User: The target is a head decoration protein: MTKDIPYNKPSFLHWEGHPTNSRAVLTAGEAFETGELLVFTDKGYEPYKGTELTADATKAPQGVVVAIALEDAAKGGKAACIVRVATVMKDKLTGVAADAFDTGKPLAGFDAHFSRQQIALVTSVEAQRAFK
The starting binder is a nanobody: QVQLVESGGGLVQAGGSLRLSCAASGRTTSRYNKGWFRQAPGKEREFVAVVYYVGGSTDYAHSVKGRFTISRDNAKNTVYLQMNSLKPEDTAVYYCAVTRNANSAETWQYWGQGTQVTVSS

Predicted complex (target, then binder):
């Protein structure tokens, strides 16, 4: 018998496809917090620090290369993350400038890794306009 | 509990320099964006500078670009404001603040008590 558990939508998540596809439980290579951008490393998934992936997504390994944390995890712990098929408001992510992915900014080109996983990064203003 | 403690304020001659520091207690804000605001007598509090946690990019108020530099020391959970070429117009109480995301410029989550900077002519 399944229980009715209220769905709590994180503030940064504008839209997602079916959660069994858009979400995965990932192992933390370092501690991370809800709303952080994550990258796959040889230790597991870690907060992106600006050096873990090249901006050229065509050279990235296959699979879940990037993610966004839905919950906190201690190092070695597990947490649900957004991994595919979602629209995320980048100006509501932890520690991320609204223009971080723009040309000449520290994360320029990094958004292509999200695009390959069908994750769209938009501002909250852009998300609001999409409804009207 | 989150506490932000500013230091480095004081009296300085026009053209001089000061370096403000803000130490944040509690590791819960280590991944937050950190910034500086100021409030001159009889004026509204205004944005001065921010450093974003991811990628370390910075942004500045137009009036301080080229003269002020924000920086941070992640190991000490500390943010700095190097203020050069100070003008009497820079006289204000300077506040350190932190916020989790970039979306709300009006709602920074934690604030320091402020430190007075006075620039004499």
């Amino acid at each position: 018998m399944t229980k009715d558990i209220p769905y709590n939508k994180p503030s940064f998540l504008h839209w997602e496809g079916h959660p069994t596809n858009s979400r995965a439980v990932l192992t933390a290579g370092e501690a991370f917090e809800t709303g952080e951008l994550l990258v796959f490393t040889d230790k597991g998934y870690e907060p992106y620090k600006g050096t873990e992936l090249t901006a050229d997504a065509t050279k990235a390994p296959q699979g879940v290369v990037v993610a966004i944390a839905l919950e906190d995890a201690a190092k070695g712990g597990k947490a649900a993350c957004i991994v595919r098929v979602a629209t995320v408001m980048k100006d509501k992510l932890t520690g991320v400038a609204a223009d971080a992915f723009d040309t000449g900014k520290p994360l320029a080109g990094f958004d292509a890794h999200f695009s390959r996983q069908q994750i769209a990064l938009v501002t909250s203003v852009e998300a609001q306009r999409a409804f009207k | 509990q989150v506490q932000l403690v500013e230091s480095g304020g004081g009296l300085v001659q026009a053209g001089g320099s000061l370096r403000l520091s803000c130490a944040a207690s509690g590791r819960t804000t280590s991944r937050y964006n950190k910034g500086w605001f100021r409030q001159a007598p009889g004026k509204e509090r205004e944005f001065v500078a921010v450093v974003y946690y991811v990628g370390g990019s910075t942004d500045y108020a137009h009036s301080v670009k080229g003269r002020f530099t924000i920086s941070r020391d992640n190991a000490k959970n500390t943010v700095y404001l190097q203020m050069n070429s100070l003008k009497p117009e820079d006289t204000a109480v300077y506040y350190c603040a932190v916020t989790r995301n970039a979306n709300s410029a009006e709602t920074w989550q934690y604030w320091g008590q402020g430190t007075q900077v006075t620039v004499s002519s």
Where do they meet?

Expert: Mostly on the target's loop from Asp91 to Ala100, with Pro106 and Leu107 nearby, and at its acidic Glu33 and Glu36. All structures and binding outcomes here are computed, not measured. Numbering is sequential along each chain, rather than an antibody scheme.

User: The binder's Asn101, in CDR3, rests against the target's Lys92. Does Asn101Tyr favour binding or disfavour it?

Expert: The prediction favours it, so Tyr101 is kept. It still lies against Lys92. The binder's Ala102 gains contact with the target's Asp91, while its Asn103 loses a backbone hydrogen bond there and its contact with Lys92. The ring may suit lysine's long carbon chain, but the contacts give no clear explanation.

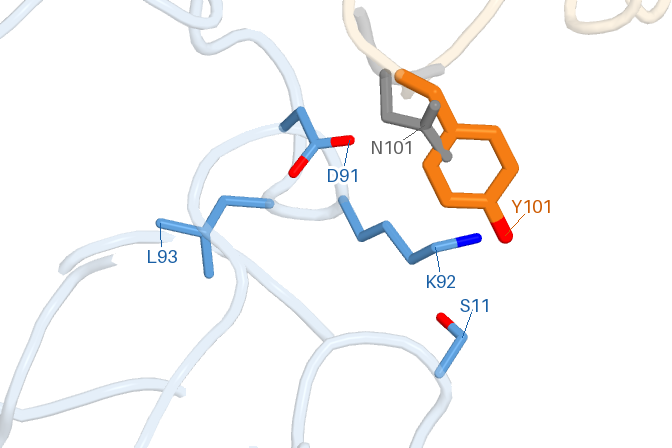
Asn101Tyr near the target's Asp91 and Lys92, with the old side chain gray, the new one orange and target residues blue. In every panel, a dashed line is a polar contact in that particular model; the text counts only contacts that most of the models share.

User: Val54, in the binder's CDR2, forms a backbone hydrogen bond with the target's Gly95 and fits against Gly95, Val96 and Leu107. Should we expect Val54Leu to improve binding?

Expert: No, expect a steep decline. No reliable bound arrangement emerges, perhaps because the longer leucine crowds a snug site.

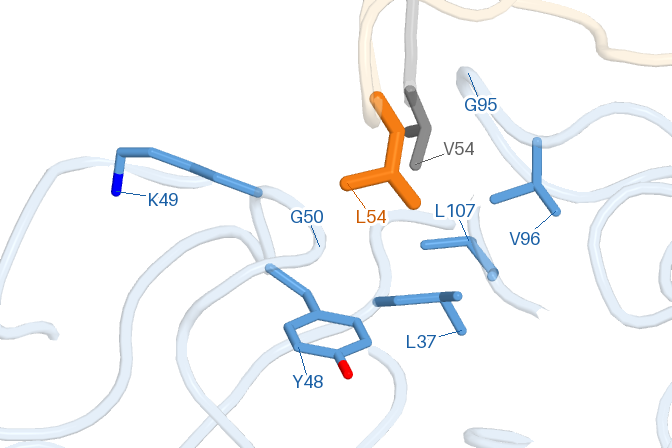
Val54Leu near the target's Gly95, Val96 and Leu107.

User: The binder's Tyr32 grazes the target's Glu33, its Asn33 touches Gly95, and its Tyr101 touches Lys92. Is Tyr32Asp with Asn33Gln and Tyr101Leu a gain-of-binding variant?

Expert: No, it is predicted to lose much of its binding, and its placement is uncertain. Asp32 might repel Glu33, but the three effects cannot be separated.

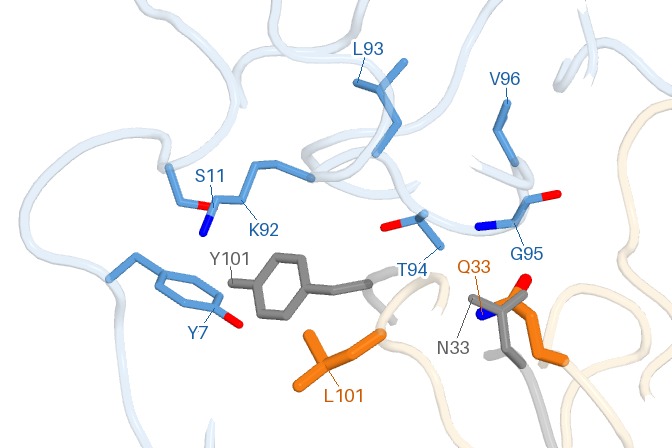
Tyr101Leu and Asn33Gln near the target's Lys92 and Gly95.

User: In CDR2, Gly55 brushes the target's Pro106, and Ser57 brushes Ala97 and Pro106. Tyr101 remains against Lys92. With Gly55Ala, Ser57Met and Tyr101Thr, is binding tighter or looser than in the best design so far?

Expert: Tighter, by prediction, and all three are carried forward. Ala55 sits against Pro106, and Met57 covers the target's Ala97, Ala100 and Pro106. Thr101 keeps the Lys92 contact and hydrogen-bonds to Asp91's backbone, while the binder's Asn103 regains its own backbone bond there. Better nonpolar coverage and these bonds may both help, though no single substitution can take the credit.

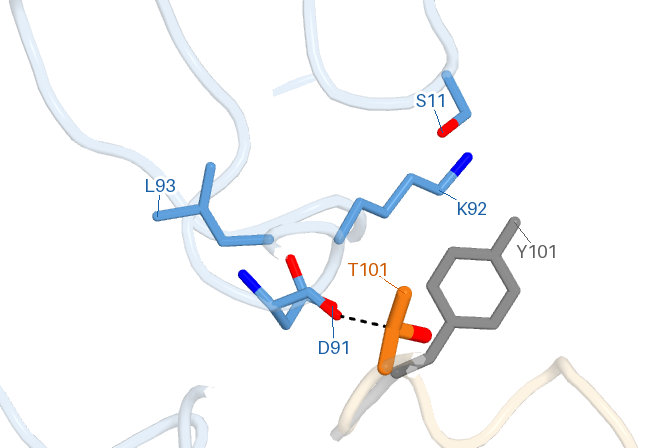
Tyr101Thr near the target's Asp91 and Lys92.

User: Arg31, in CDR1, hydrogen-bonds to the backbone of the target's Ala31, lies against Glu33 and forms a salt bridge with Glu36. Is Arg31Leu likely to reinforce the interaction?

Expert: No, it is likely to undermine it badly. The binder shifts, Leu31 lands on the target's Pro47 and Lys49, and the binder's Tyr53 loses its backbone bond to Gly95. Arginine's charge and hydrogen bonding probably anchor the loop on this acidic patch, and leucine offers neither.

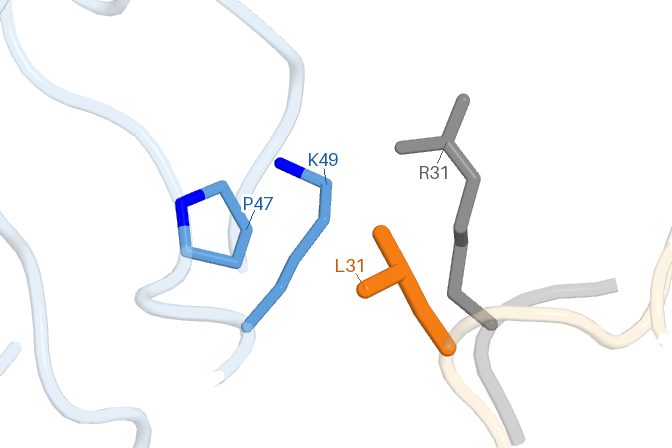
Arg31Leu with the target's Pro47 and Lys49.

User: Arg100, in CDR3, hydrogen-bonds to the target's Ser11 and Thr94, rests on Thr94 and pairs backbones with Gly95. Is the Arg100Ser variant a tighter or a looser binder?

Expert: Looser, as modelled. The backbone bond survives, but the Ser11 and Thr94 contacts go. Serine is presumably too short to reach them.

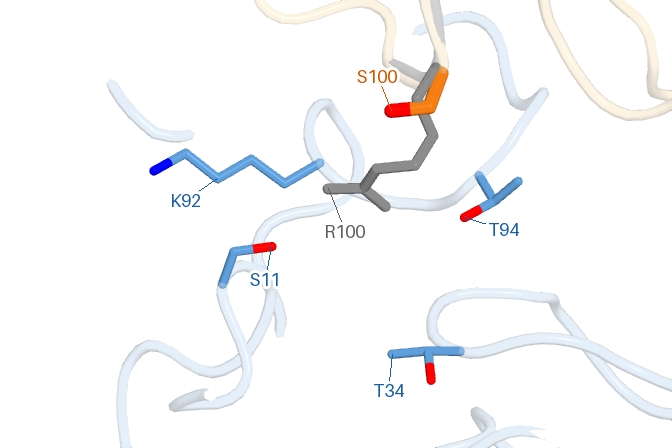
Arg100Ser near the target's Ser11 and Thr94.

User: The binder's Tyr52, in CDR2, lies on the target's Val96 and Ala97. Does Tyr52Ser, together with Arg100Leu at the residue bonding to Ser11 and Thr94, favour binding?

Expert: The prediction strongly disfavours it and gives no dependable complex. Serine lacks the ring's broad surface and leucine lacks arginine's polar tip, so either or both could be responsible.

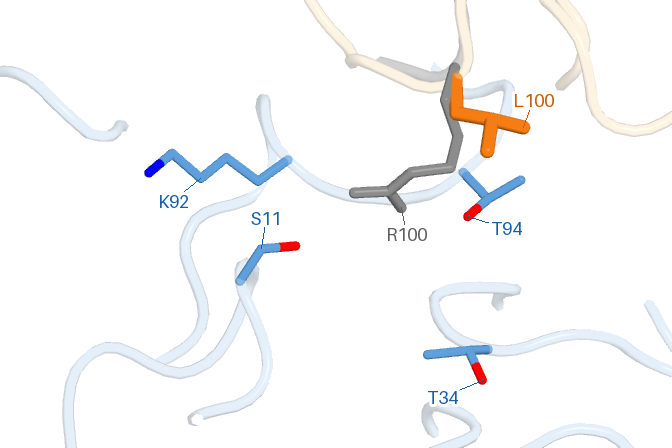
Arg100Leu near the target's Ser11 and Thr94.

User: Val54 fits against the target's Val96 and Leu107, and Thr101 contacts Asp91 and Lys92. Should we expect improvement from Val54Ala with Thr101Gly?

Expert: No, expect a large decline, with no settled binding position. Alanine may underfill the site and glycine may loosen CDR3, but their shares are unknown.

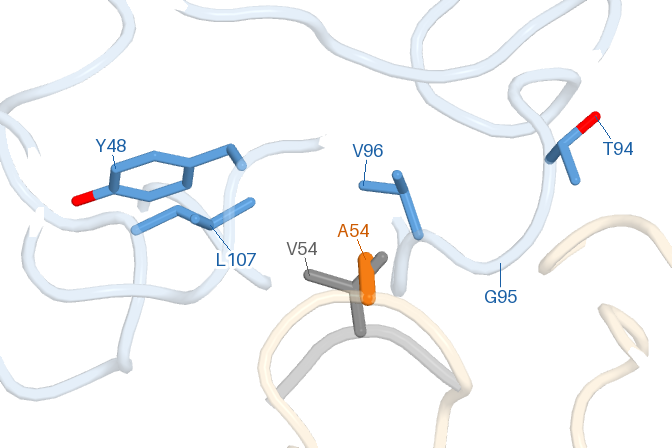
Val54Ala near the target's Gly95, Val96 and Leu107.

User: Does Arg31Leu, at the residue facing the target's glutamates, gain binding when paired with Thr101Gln beside Asp91 and Lys92?

Expert: No, a heavy loss is predicted, and the binder cannot be placed reliably. Arg31Leu alone is already very damaging, so this says little about Gln101.

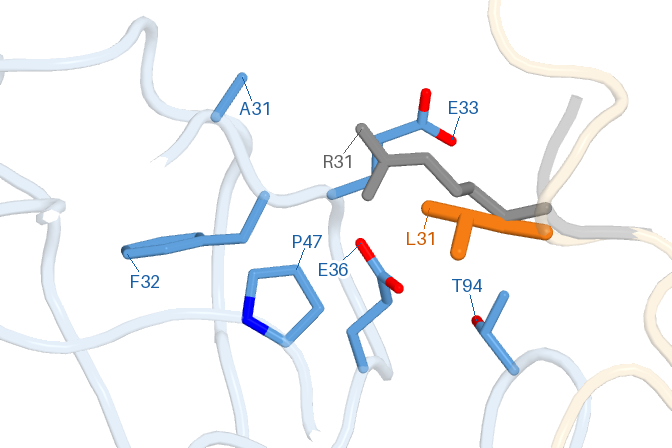
Arg31Leu near the target's Ala31, Glu33 and Glu36.

User: The binder's Asn33, in CDR1, touches the target's Gly95. Does the Asn33Met variant bind more tightly or more loosely?

Expert: More loosely, in the prediction. Met33 only skims Gly95, and the binder's Arg100 trades its hydrogen bond to Ser11 for one to Thr34's backbone. The longer side chain may disturb its neighbours, though the contacts leave the cause unclear.

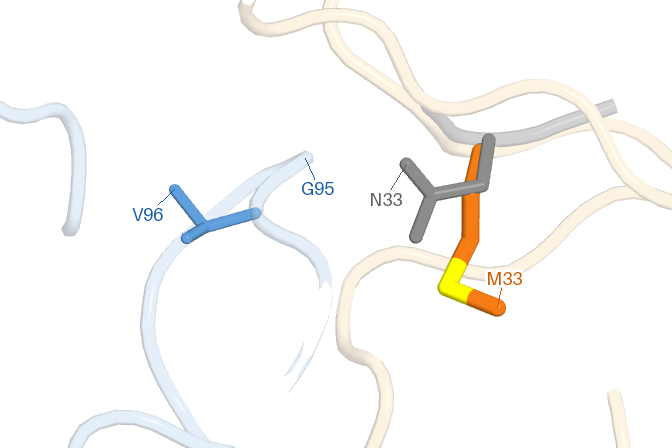
Asn33Met near the target's Gly95 and Val96.

User: Ser30, in CDR1, has marginal contact with the target's Glu33, and Tyr52 covers Val96 and Ala97. Is Ser30Arg with Tyr52Leu likely to reinforce the interaction?

Expert: No, it is likely to weaken it greatly, and no trustworthy complex appears. Both variants replacing Tyr52 fare poorly, hinting that its ring matters, but each includes another substitution.

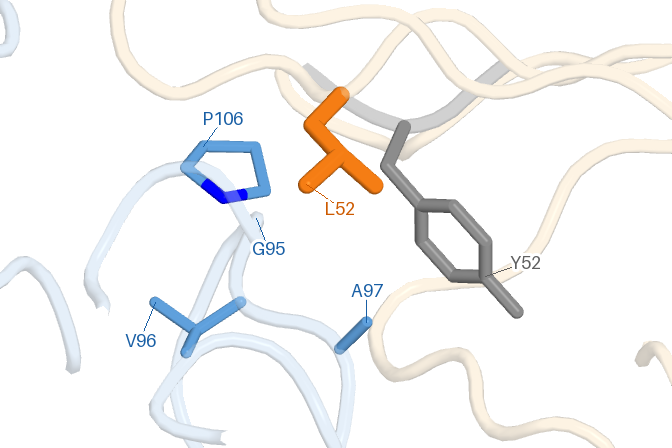
Tyr52Leu near the target's Val96 and Ala97.

User: Val54Thr changes the residue set against the target's Gly95, Val96 and Leu107. Is that variant tighter or looser than the best design so far?

Expert: It is predicted to be looser. Thr54 keeps the backbone bond and the Val96 and Leu107 contacts, and adds a hydrogen bond to Gly95's backbone. Threonine has nearly valine's shape, so burying its hydroxyl among nonpolar groups probably costs more than the extra bond repays.

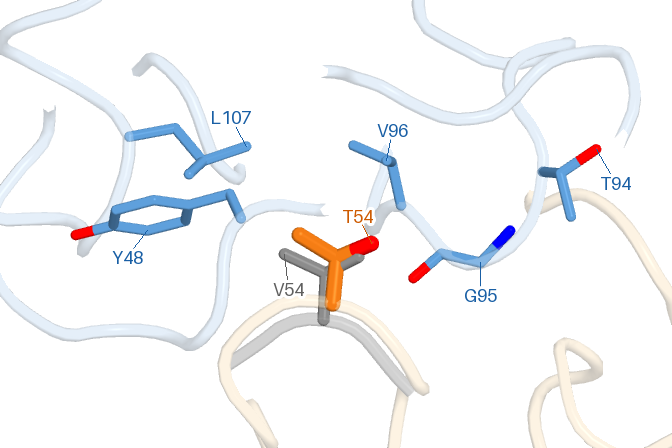
Val54Thr near the target's Gly95, Val96 and Leu107.

User: Thr28, in CDR1, grazes the target's Glu33. Tyr53, in CDR2, rests on Gly95 and forms a backbone hydrogen bond with it. Does Thr28His with Tyr53Pro favour binding?

Expert: The prediction favours it, and both are kept. His28 lies against Glu33 and hydrogen-bonds to it. Pro53 still touches Gly95 but has no backbone NH and loses that bond, and the binder's Asn33 leaves Gly95. The new Glu33 bond or a stiffer CDR2 could account for the gain.

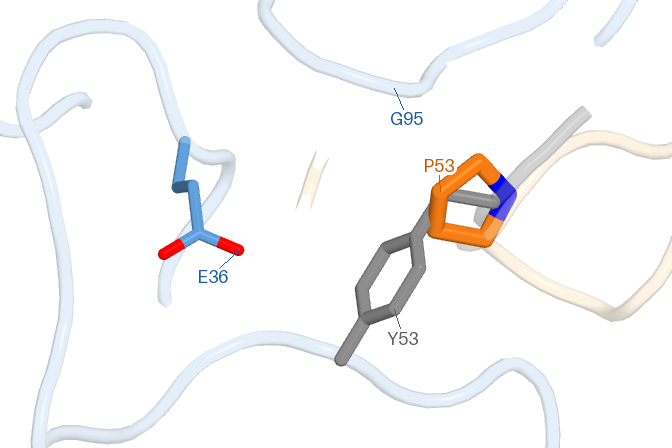
Tyr53Pro near the target's Glu36 and Gly95.

User: With His28 on the target's Glu33 and Pro53 on Gly95, should we expect His28Asp plus Pro53Tyr to improve binding?

Expert: No, expect a sharp decline. Asp28 makes no lasting contact. Tyr53 hydrogen-bonds to the target's Glu36 and Thr94's backbone, while Arg100 loses its bonds to Ser11 and Thr94. Since earlier designs accommodate Tyr53, repulsion between Asp28 and Glu33 is a plausible cause, though not isolated here.

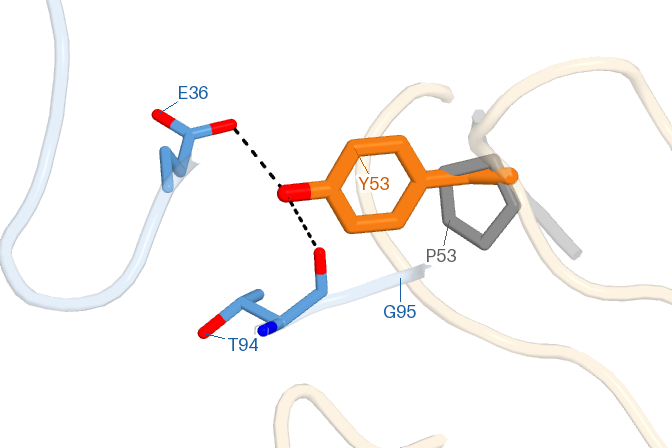
Pro53Tyr near the target's Glu36, Thr94 and Gly95.

User: Ala55 touches the target's Pro106 and pairs backbones with Lys49, and Arg100 bonds to Ser11 and Thr94. Is Ala55Asp with Arg100Leu a gain-of-binding variant?

Expert: No, predicted binding falls greatly, leaving the arrangement unresolved. A charge beside Pro106 may be unwelcome, but losing Arg100's hydrogen bonds could also explain it.

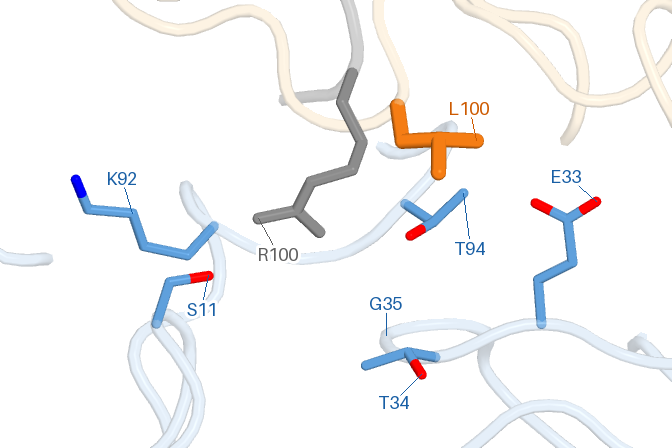
Arg100Leu near the target's Ser11, Thr34 and Thr94.

User: With Arg100Thr alone at that Ser11 and Thr94 contact, is binding tighter or looser?

Expert: Far looser, as computed. Thr100 scarcely reaches Thr94, and the bonds to Ser11, Thr94 and Gly95 disappear. The binder's Asn103 also loses its backbone bond to Asp91 and its Lys92 contact. Like serine, threonine seems too short, and its branching may additionally distort the loop.

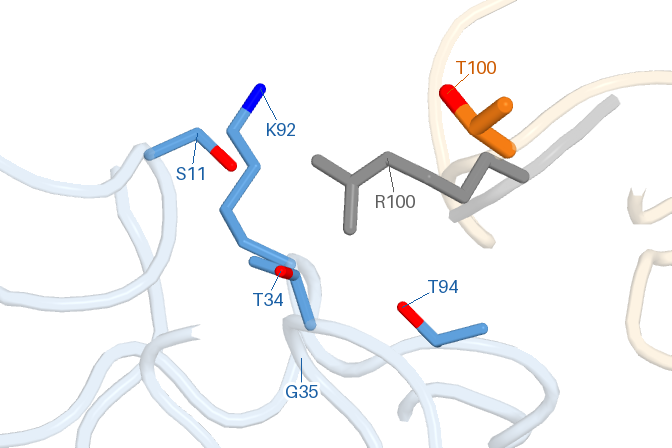
Arg100Thr near the target's Ser11 and Thr94.

User: Which design is best overall?

Expert: The one with Thr28His, Tyr53Pro, Gly55Ala, Ser57Met and Asn101Thr. It is predicted to bind far better than the start, with a confidently modelled interface: QVQLVESGGGLVQAGGSLRLSCAASGRHTSRYNKGWFRQAPGKEREFVAVVYPVAGMTDYAHSVKGRFTISRDNAKNTVYLQMNSLKPEDTAVYYCAVTRTANSAETWQYWGQGTQVTVSS

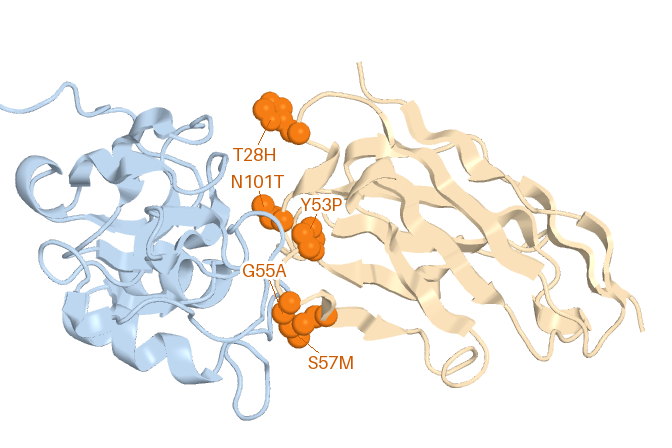
The whole final complex, with the target pale blue, the binder pale orange and side chains differing from the start as orange spheres.

User: What does this target want from a binder?

Expert: The predictions favour long, positive, hydrogen-bonding side chains at two binder positions: Arg31 against the target's Glu33 and Glu36, and Arg100 reaching Ser11 and Thr94. Position 54 wants valine's size and nonpolar character beside Val96. Binder residues 54 and 100 pair backbones with the target's Gly95, and 102 and 103 with Asp91.

With less certainty, since they are tested only in combinations, the predictions favour a ring at 52, proline at 53, nonpolar Ala55 and Met57 around the target's Pro106, histidine at 28 and threonine at 101. They argue against replacing either arginine, making position 54 larger or polar, lengthening Asn33 and, more tentatively, placing acidic residues near the target's Glu33.